The target is a bacterial BrnT family toxin.

Target sequence: MEFEWDDDKAENNLRRHGVSFEEASTVWNDYFNIELIDHKHSVNERRFFMIGESEKHRCLVILFTDREKKVRIISARELTPRERREYEYGDYE

Starting nanobody, numbered sequentially along the chain: QVQLVESGGGLVQAGGSLRLSCAASGSRARIVNMGWYRQAPGKQRDFLAVIKYDGSTEYADSVKGRFTISRDNAKNTAYLQMNSLKVEDTAVYYCAAVALPPLYQKYWGQGTQVTVSS

Predicted starting complex, target first:
Amino acid sequence: MEFEWDDDKAENNLRRHGVSFEEASTVWNDYFNIELIDHKHSVNERRFFMIGESEKHRCLVILFTDREKKVRIISARELTPRERREYEYGDYE
Amino acid sequence: QVQLVESGGGLVQAGGSLRLSCAASGSRARIVNMGWYRQAPGKQRDFLAVIKYDGSTEYADSVKGRFTISRDNAKNTAYLQMNSLKVEDTAVYYCAAVALPPLYQKYWGQGTQVTVSS
């Protein structure tokens, strides 16, 4: 799997969320990860969420888009208890 | 909460076959990914196989061609067909699953012993 990202966005994400895009990319190695379509923000390109465990053993949610055979990481952060509640009452399919 | 119950383990001669089952039960959670790991005494727990919600599968190189994972969505059950068993396959076999909701929660079964005799 090949990854790409904007270096300035990666630096900002690390500062804001405490998650490097390098760590985020390791979620793709989680055999049990979950990919969901981001219906709200799929305008010119399909956007997706990847949810899974990183190499640092924390659960992340990662916004990304597909660029042919590359994954472009847009943002990444730890899951919060509030997000668990939101998904419990939302449409998952 | 999701509960995973493994069955089908036991004693088998080398070259033989076993079929493990993992039945998932519990809350209104939707099981999306199911898979198998194993752990021999004194060893790390090793990944074997996973089957995802879209039906795609992945296998460890050590079992590719000998083990087949499948699932029955109506029964929330995953199966591991193990053929051409070797003494080196002796281990406790664990089922694992990820469900929604909660957003990401991995569940483990209690394990079932598989012993391959020469």

The structures and binding effects below are a prediction model's presumably reasonable guesses, and none was measured.

The first candidate was N33P+Y104R. The binder's Asn33, in CDR1, had hydrogen-bonded to the backbone of target Phe32 and Asn33. Its Tyr104, in CDR3, had hydrogen-bonded to target Asp30 and lain against Ile34, Ile51, Gly52 and Cys59. Predicted binding was weaker, and the complex could not be placed reliably. Proline lacks asparagine's hydrogen-bonding amide, and arginine probably suits a largely nonpolar patch poorly.

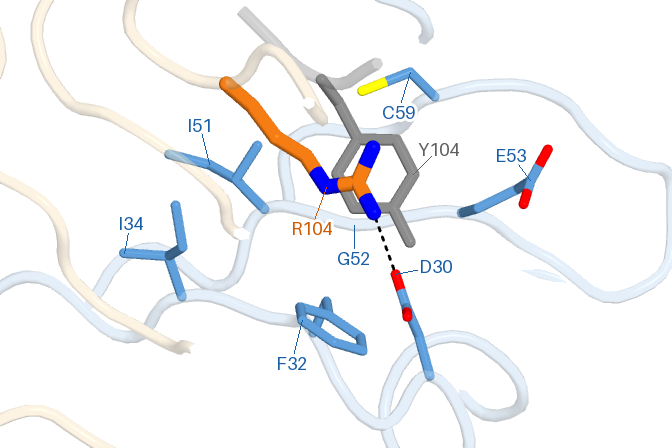
Y104R near target Asp30, Ile34, Ile51 and Cys59, with the old side chain gray, the new one orange and target residues blue. Each close-up shows one of several predicted models, with close polar atoms joined by dashes; the text counts only contacts that most of the models share.

G35R+V98T altered two neighbours of target Phe32: Gly35 in CDR1 had grazed it, and Val98 in CDR3 had rested against it. This candidate was far inferior by the score and had no dependable pose. Arginine may have crowded the ring, while threonine added polarity beside it.

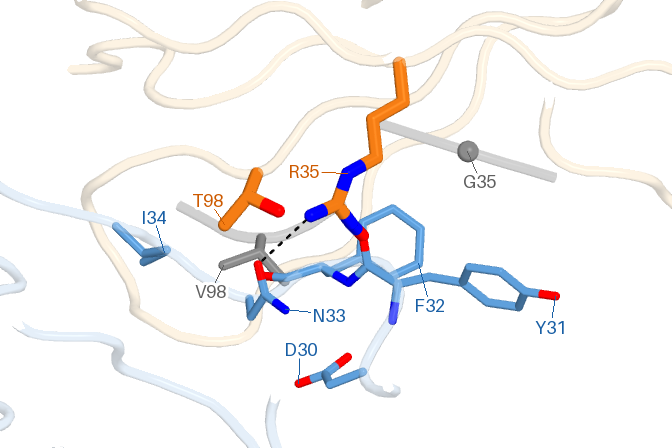
V98T and G35R around target Tyr31, Phe32 and Ile34.

Next came V50A+Y104N, changing CDR2's Val50, which contacted target Phe32, and the Tyr104 that covered the Ile51 patch. It underperformed in silico, leaving the binding mode uncertain. Both swaps shrank side chains, plausibly leaving nonpolar surface uncovered.

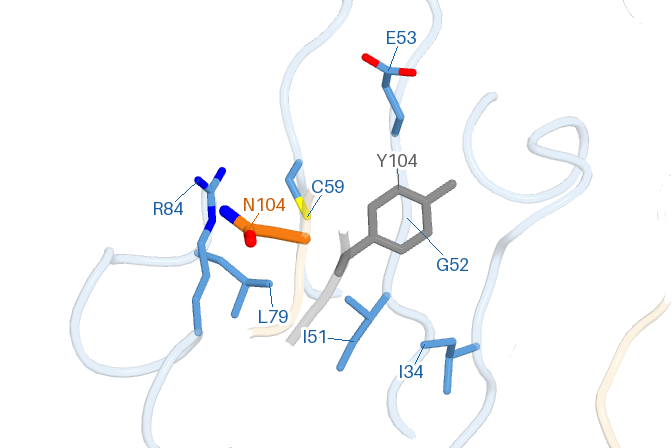
Y104N beside target Ile34, Ile51 and Cys59.

In R30F+S56R+A96L, CDR1's Arg30 had brushed target Glu93, CDR2's Ser56 had no lasting partner, and CDR3's Ala96 had touched Phe32. The candidate was predicted to bind better and became the template. The binder's Phe30 and Arg56 made no consistent contact, while Leu96 met target Phe32, perhaps filling the space more fully, though no swap was isolated. The binder's Lys106 traded Phe32 for a salt bridge with target Glu53, and its Leu100 and Pro101 loosened from Tyr92 and Glu88.

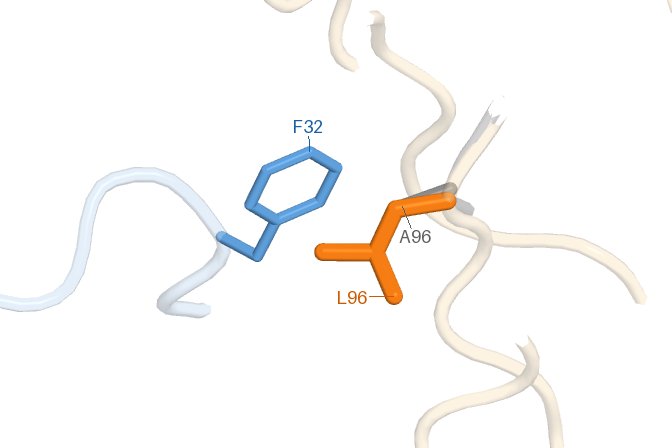
A96L next to target Phe32.

F30R+N33D restored arginine in place of the binder's unengaged Phe30 and changed its Asn33, still bonded to the target backbone. Predicted binding weakened. Arg30 skimmed target Tyr89 and Asp91, and Asp33 leaned on Phe32 without the hydrogen bonds. Aspartate's side chain cannot donate to backbone carbonyls, which may have contributed.

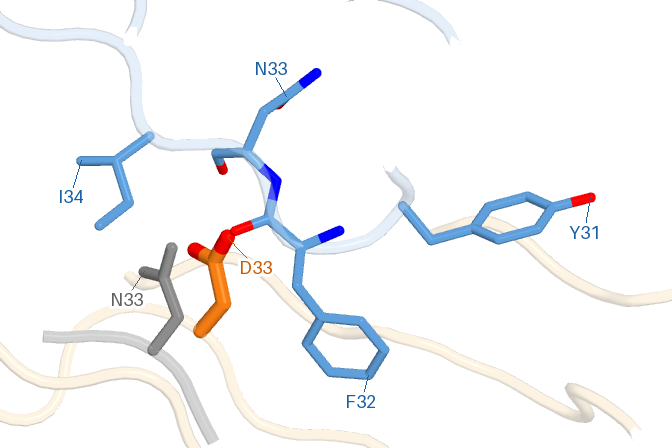
N33D among target Tyr31, Phe32, Asn33 and Ile34.

G35L+Y104K replaced the glycine at the edge of target Phe32 and the tyrosine spanning Asp30, Ile51, Gly52, Glu53 and Cys59. The candidate was predicted to bind far worse, with no trustworthy pose. Binder position 35 may have little room, and lysine cannot reproduce a flat aromatic face, even with acidic partners nearby.

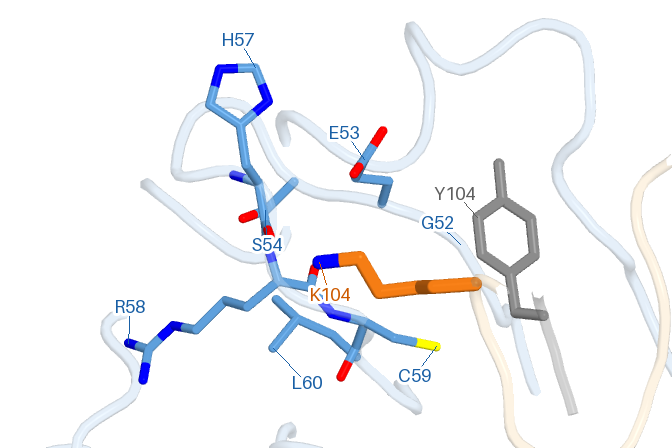
Y104K near target Gly52, Glu53 and Cys59, with the variant laid onto the template's pose.

Two CDR3 residues changed in V98P+L103R: Val98, against target Phe32, and Leu103, nestled among Ile51, Arg84 and Tyr87. The result was inferior by the score. Pro98 touched Phe32 and Ile34, but Arg103 kept only Arg84. Losing hydrophobic contact while pairing like charges was a likely cost.

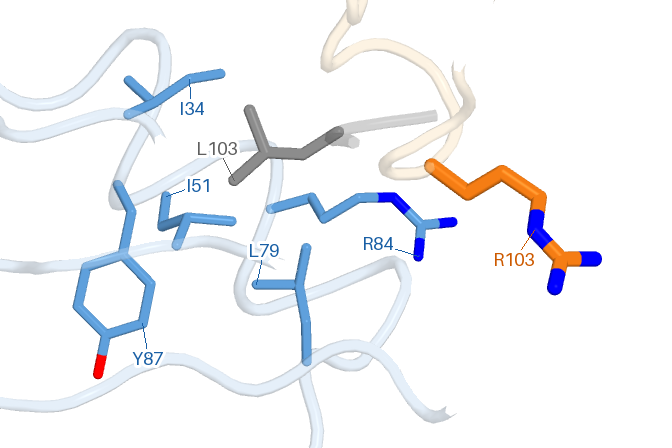
L103R among target Ile51, Leu79, Arg84 and Tyr87.

N33A+K106M removed the binder's Asn33 amide, bonded to the target backbone, and its Lys106 charge, paired with target Asp30 and Glu53. It underperformed the template in silico. Ala33 only grazed Phe32, and Met106 found no stable partner. Either set of lost polar contacts could have been responsible.

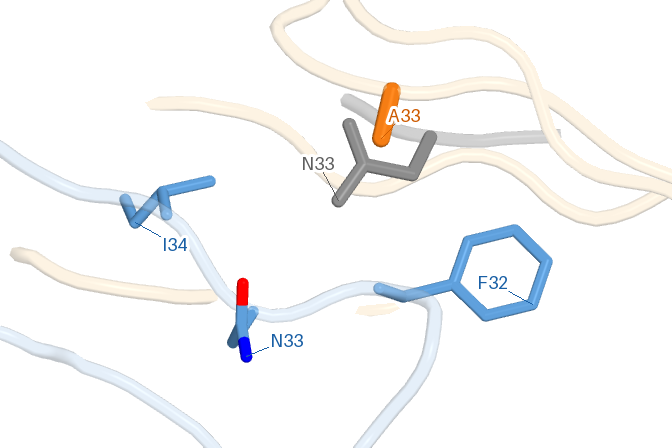
N33A beside target Phe32, Asn33 and Ile34.

L100Y+P101T changed CDR3's Leu100, by then without a regular contact, and Pro101, which brushed target Glu88. Predicted binding was far stronger, and this became the template. Tyr100 lay against target Leu36, Tyr87 and Tyr92 and hydrogen-bonded to the Tyr92 backbone, while Thr101 lightly touched Tyr89. The ring's new contacts offered one explanation, but removing proline may also have let the loop settle differently.

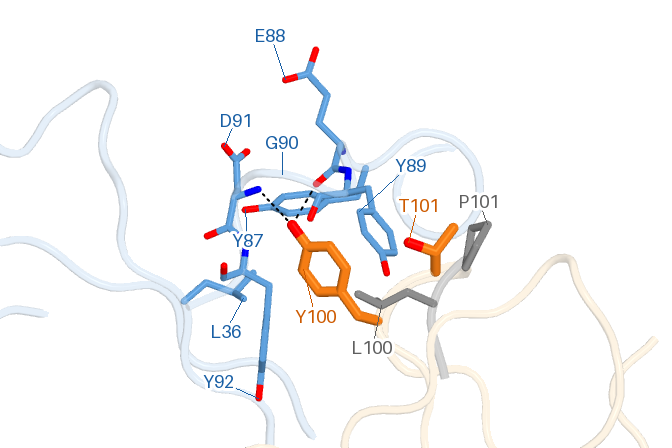
L100Y and P101T near target Leu36, Tyr87, Tyr89 and Tyr92, with the old binder laid onto the new pose.

Y53F+Y100I altered both CDR2's Tyr53, which contacted target Tyr92, and the new Tyr100, against Leu36, Tyr87 and Tyr92. The candidate was far inferior by the score. Phe53 lost steady contact, and Ile100 merely skimmed Ile34. Both holds on Tyr92 vanished together, and branched isoleucine may have fitted the loop badly.

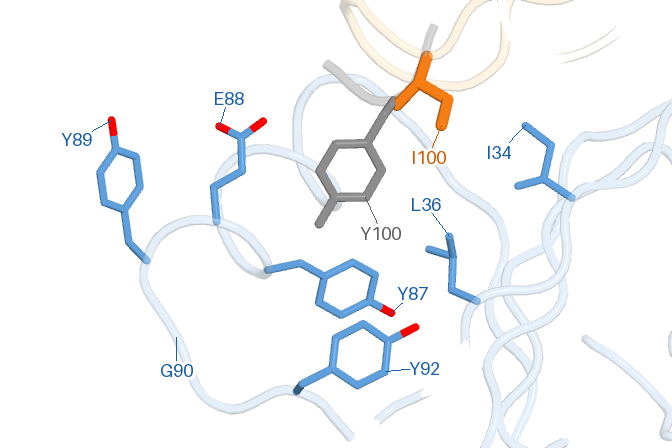
Y100I near target Ile34, Leu36, Tyr87 and Tyr92.

V98I+Q105E enlarged Val98, which touched target Phe32 and Ile34, and charged CDR3's Gln105, which grazed Arg84. Predicted binding was essentially unchanged, so the template stayed. Ile98 kept the same partners, and Glu105 formed a salt bridge with Arg84. That pair may have gained little over interacting with water.

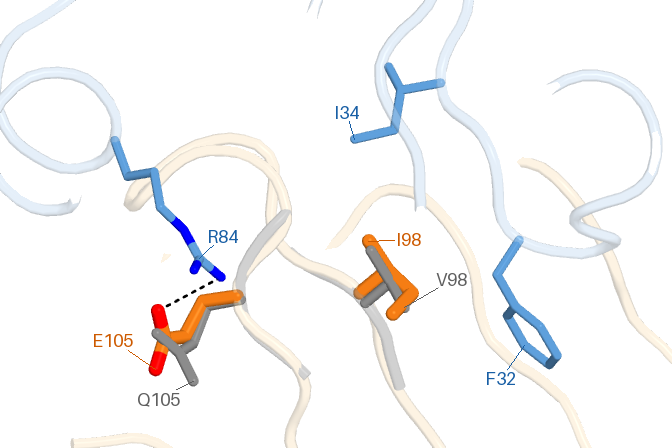
V98I and Q105E with target Phe32, Ile34 and Arg84.

L96A+Y104F trimmed Leu96, beside target Phe32, and removed the hydroxyl by which Tyr104 bonded to Asp30. It was predicted to bind worse. Ala96 still reached Phe32, and Phe104 retained most of the tyrosine's contacts but lost Asp30 and Glu53. The binder's Phe47 and Tyr100 also let go of target Phe32 and Tyr92, respectively. The missing hydrogen bond, looser packing or both probably mattered.

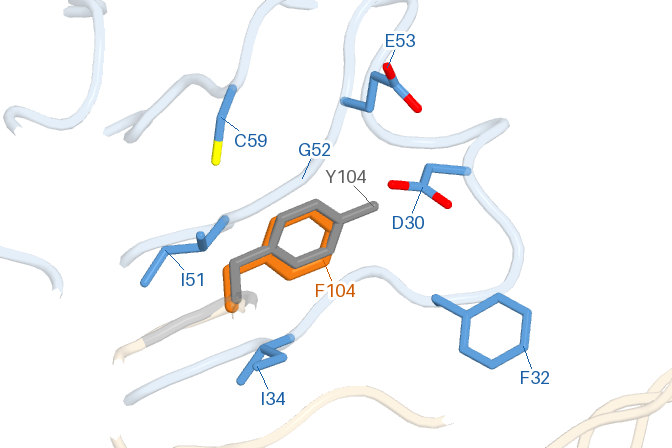
Y104F near target Asp30, Ile51, Glu53 and Cys59.

L96Q+Y100G made the Leu96 next to target Phe32 polar and deleted the ring that touched Leu36, Tyr87 and Tyr92. It performed about as well as the template in silico and was not kept. Gln96 still met Phe32, while Gly100 only brushed Ile34, Tyr87 and Tyr89. The binder's Val32 gained contact with target Tyr89, and its Pro102 and Leu103 backbone with Arg84. A more flexible loop may have compensated, so the ring was apparently not indispensable.

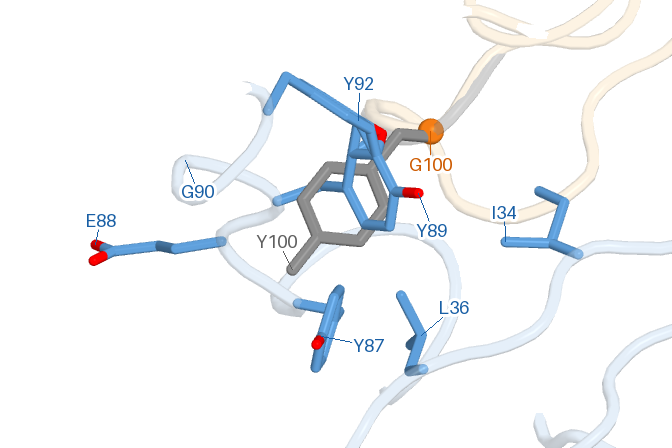
Y100G near target Ile34, Leu36, Tyr87 and Tyr89.

V32A+V98I shortened CDR1's Val32, which contacted target Ile34 and Tyr92, and lengthened Val98, against Phe32 and Ile34. Superior by the score, it became the template. Ala32 kept Ile34, and Ile98 kept both partners. The binder's Tyr100 now reached target Ile34, while Pro102 and the Leu103 backbone engaged Arg84. Since V98I had brought no gain alongside Q105E, alanine may have made room for the isoleucine or for CDR3 to settle.

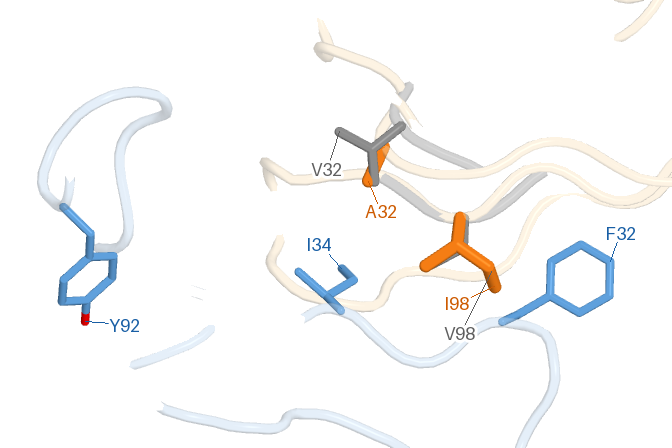
V98I and V32A beside target Phe32, Ile34 and Tyr92.

In E58N+Q105E, CDR2's Glu58 had rested on target Tyr31, and Gln105 had skimmed Arg84. The score was about level, and the template stood. Asn58 kept Tyr31, suggesting that this contact needed no charge. Glu105 again bridged to Arg84, while the binder's Asn33 stopped leaning on target Phe32.

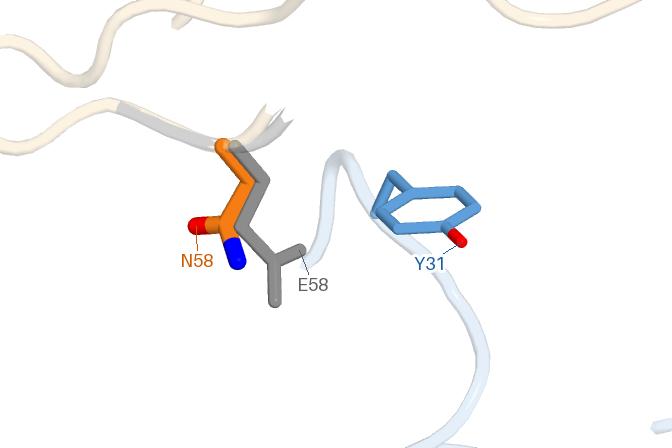
E58N next to target Tyr31.

N33A+Q105E changed the binder's Asn33, bonded to the target backbone and touching Phe32, along with the glutamine near Arg84. Predicted binding hardly moved, and neither swap was retained. Ala33 only grazed Phe32, and Glu105 paired with Arg84. The binder's Lys52 gained contact with target Phe32 but lost its bond to the Tyr31 backbone. The asparagine was dispensable here, hinting that K106M mattered in the earlier N33A candidate, although the template had since changed.

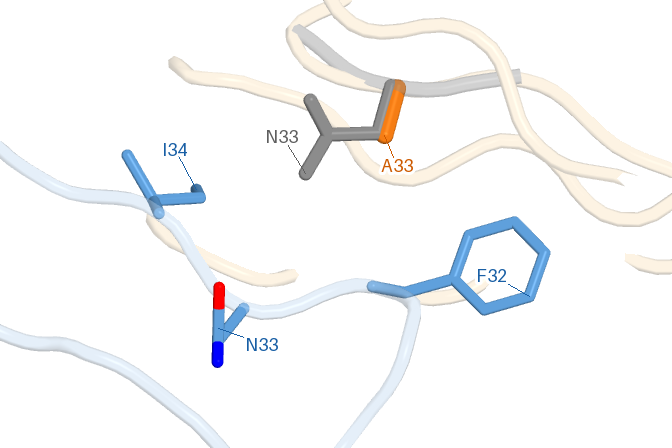
N33A with target Phe32, Asn33 and Ile34.

F30L+L103F+Y104L replaced Phe30, now against target Tyr89; Leu103, among Ile51, Leu79 and Tyr87; and Tyr104, bonded to Asp30. The candidate underperformed badly in silico and could not be positioned with confidence. All the new side chains were hydrophobic, so shape and the lost hydroxyl probably counted for more than greasiness.

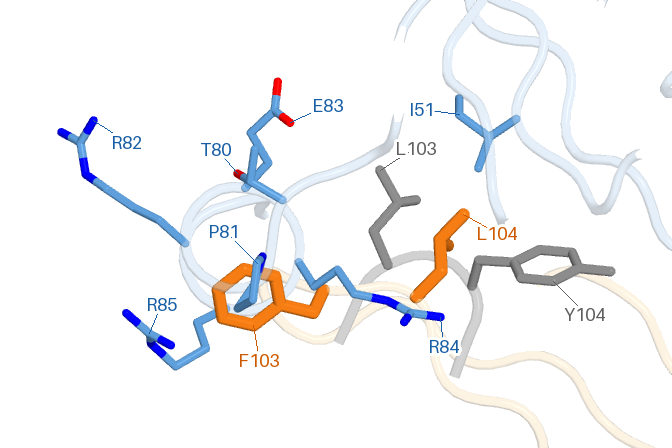
Y104L and L103F near target Ile51 and Arg84, with the variant laid onto the template's pose.

V50F+L96V+Y104Q changed Val50, against target Tyr31 and Phe32; Leu96, also against Phe32; and Tyr104, on the Ile51 patch. Predicted binding was far weaker, with no reliable complex. Phenylalanine may have crowded the target's rings, valine may have left a gap, and glutamine offered polarity without an aromatic face.

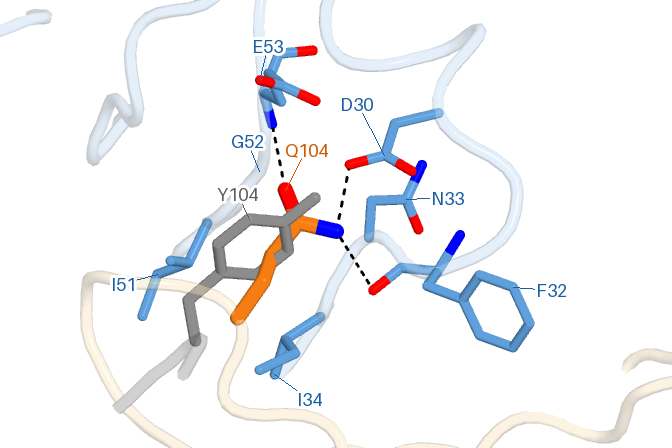
Y104Q near target Asp30, Ile34, Ile51 and Glu53.

The best design overall was the V32A+V98I candidate, which carried R30F+V32A+S56R+A96L+V98I+L100Y+P101T relative to the start. It was predicted to bind far better, with a confidently modelled interface.

Final sequence: QVQLVESGGGLVQAGGSLRLSCAASGSRAFIANMGWYRQAPGKQRDFLAVIKYDGRTEYADSVKGRFTISRDNAKNTAYLQMNSLKVEDTAVYYCLAIAYTPLYQKYWGQGTQVTVSS

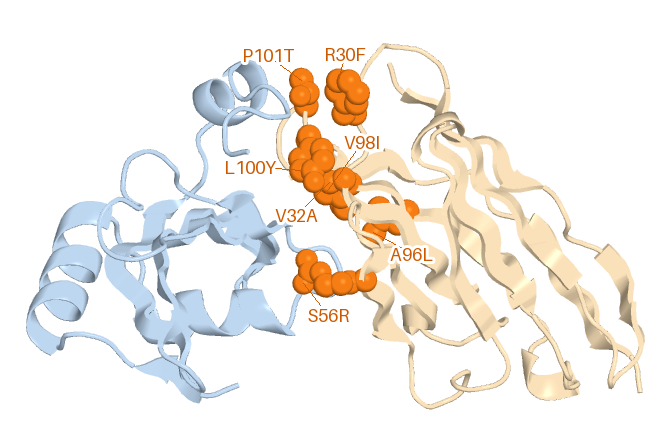
The final complex, with the target pale blue, the binder pale orange and side chains that differ from the start as orange spheres.

The predictions favor a binder that surrounds the target's loop residue Phe32 with snug, mostly nonpolar side chains: framework Tyr37 and Phe47, plus Val50, Leu96 and Ile98, with a small alanine at binder position 32 beside target Ile34. Both candidates that enlarged the binder's Gly35 fared far worse. The binder's Asn33 and Lys52 hydrogen-bonded along the same target loop, although alanine could stand in at 33 in one setting.

On the target's strands, they favor tyrosine at binder position 104, covering Ile51, Gly52 and Cys59 and bonding to nearby Asp30. Every candidate that replaced it lost ground, though always alongside other swaps. Leucine at 103 suited target Ile51, Leu79 and Tyr87, and lysine at 106 complemented Glu53. Tyr100 and Thr101 together suited the loop around target Tyr87 and Tyr89, where glycine at 100 was tolerated in one pairing and isoleucine fared poorly in another.

The predictions argue against bulk at binder position 35, positive charge at 103 or 104, and counting on an added salt bridge to target Arg84, which came with no net gain in any candidate.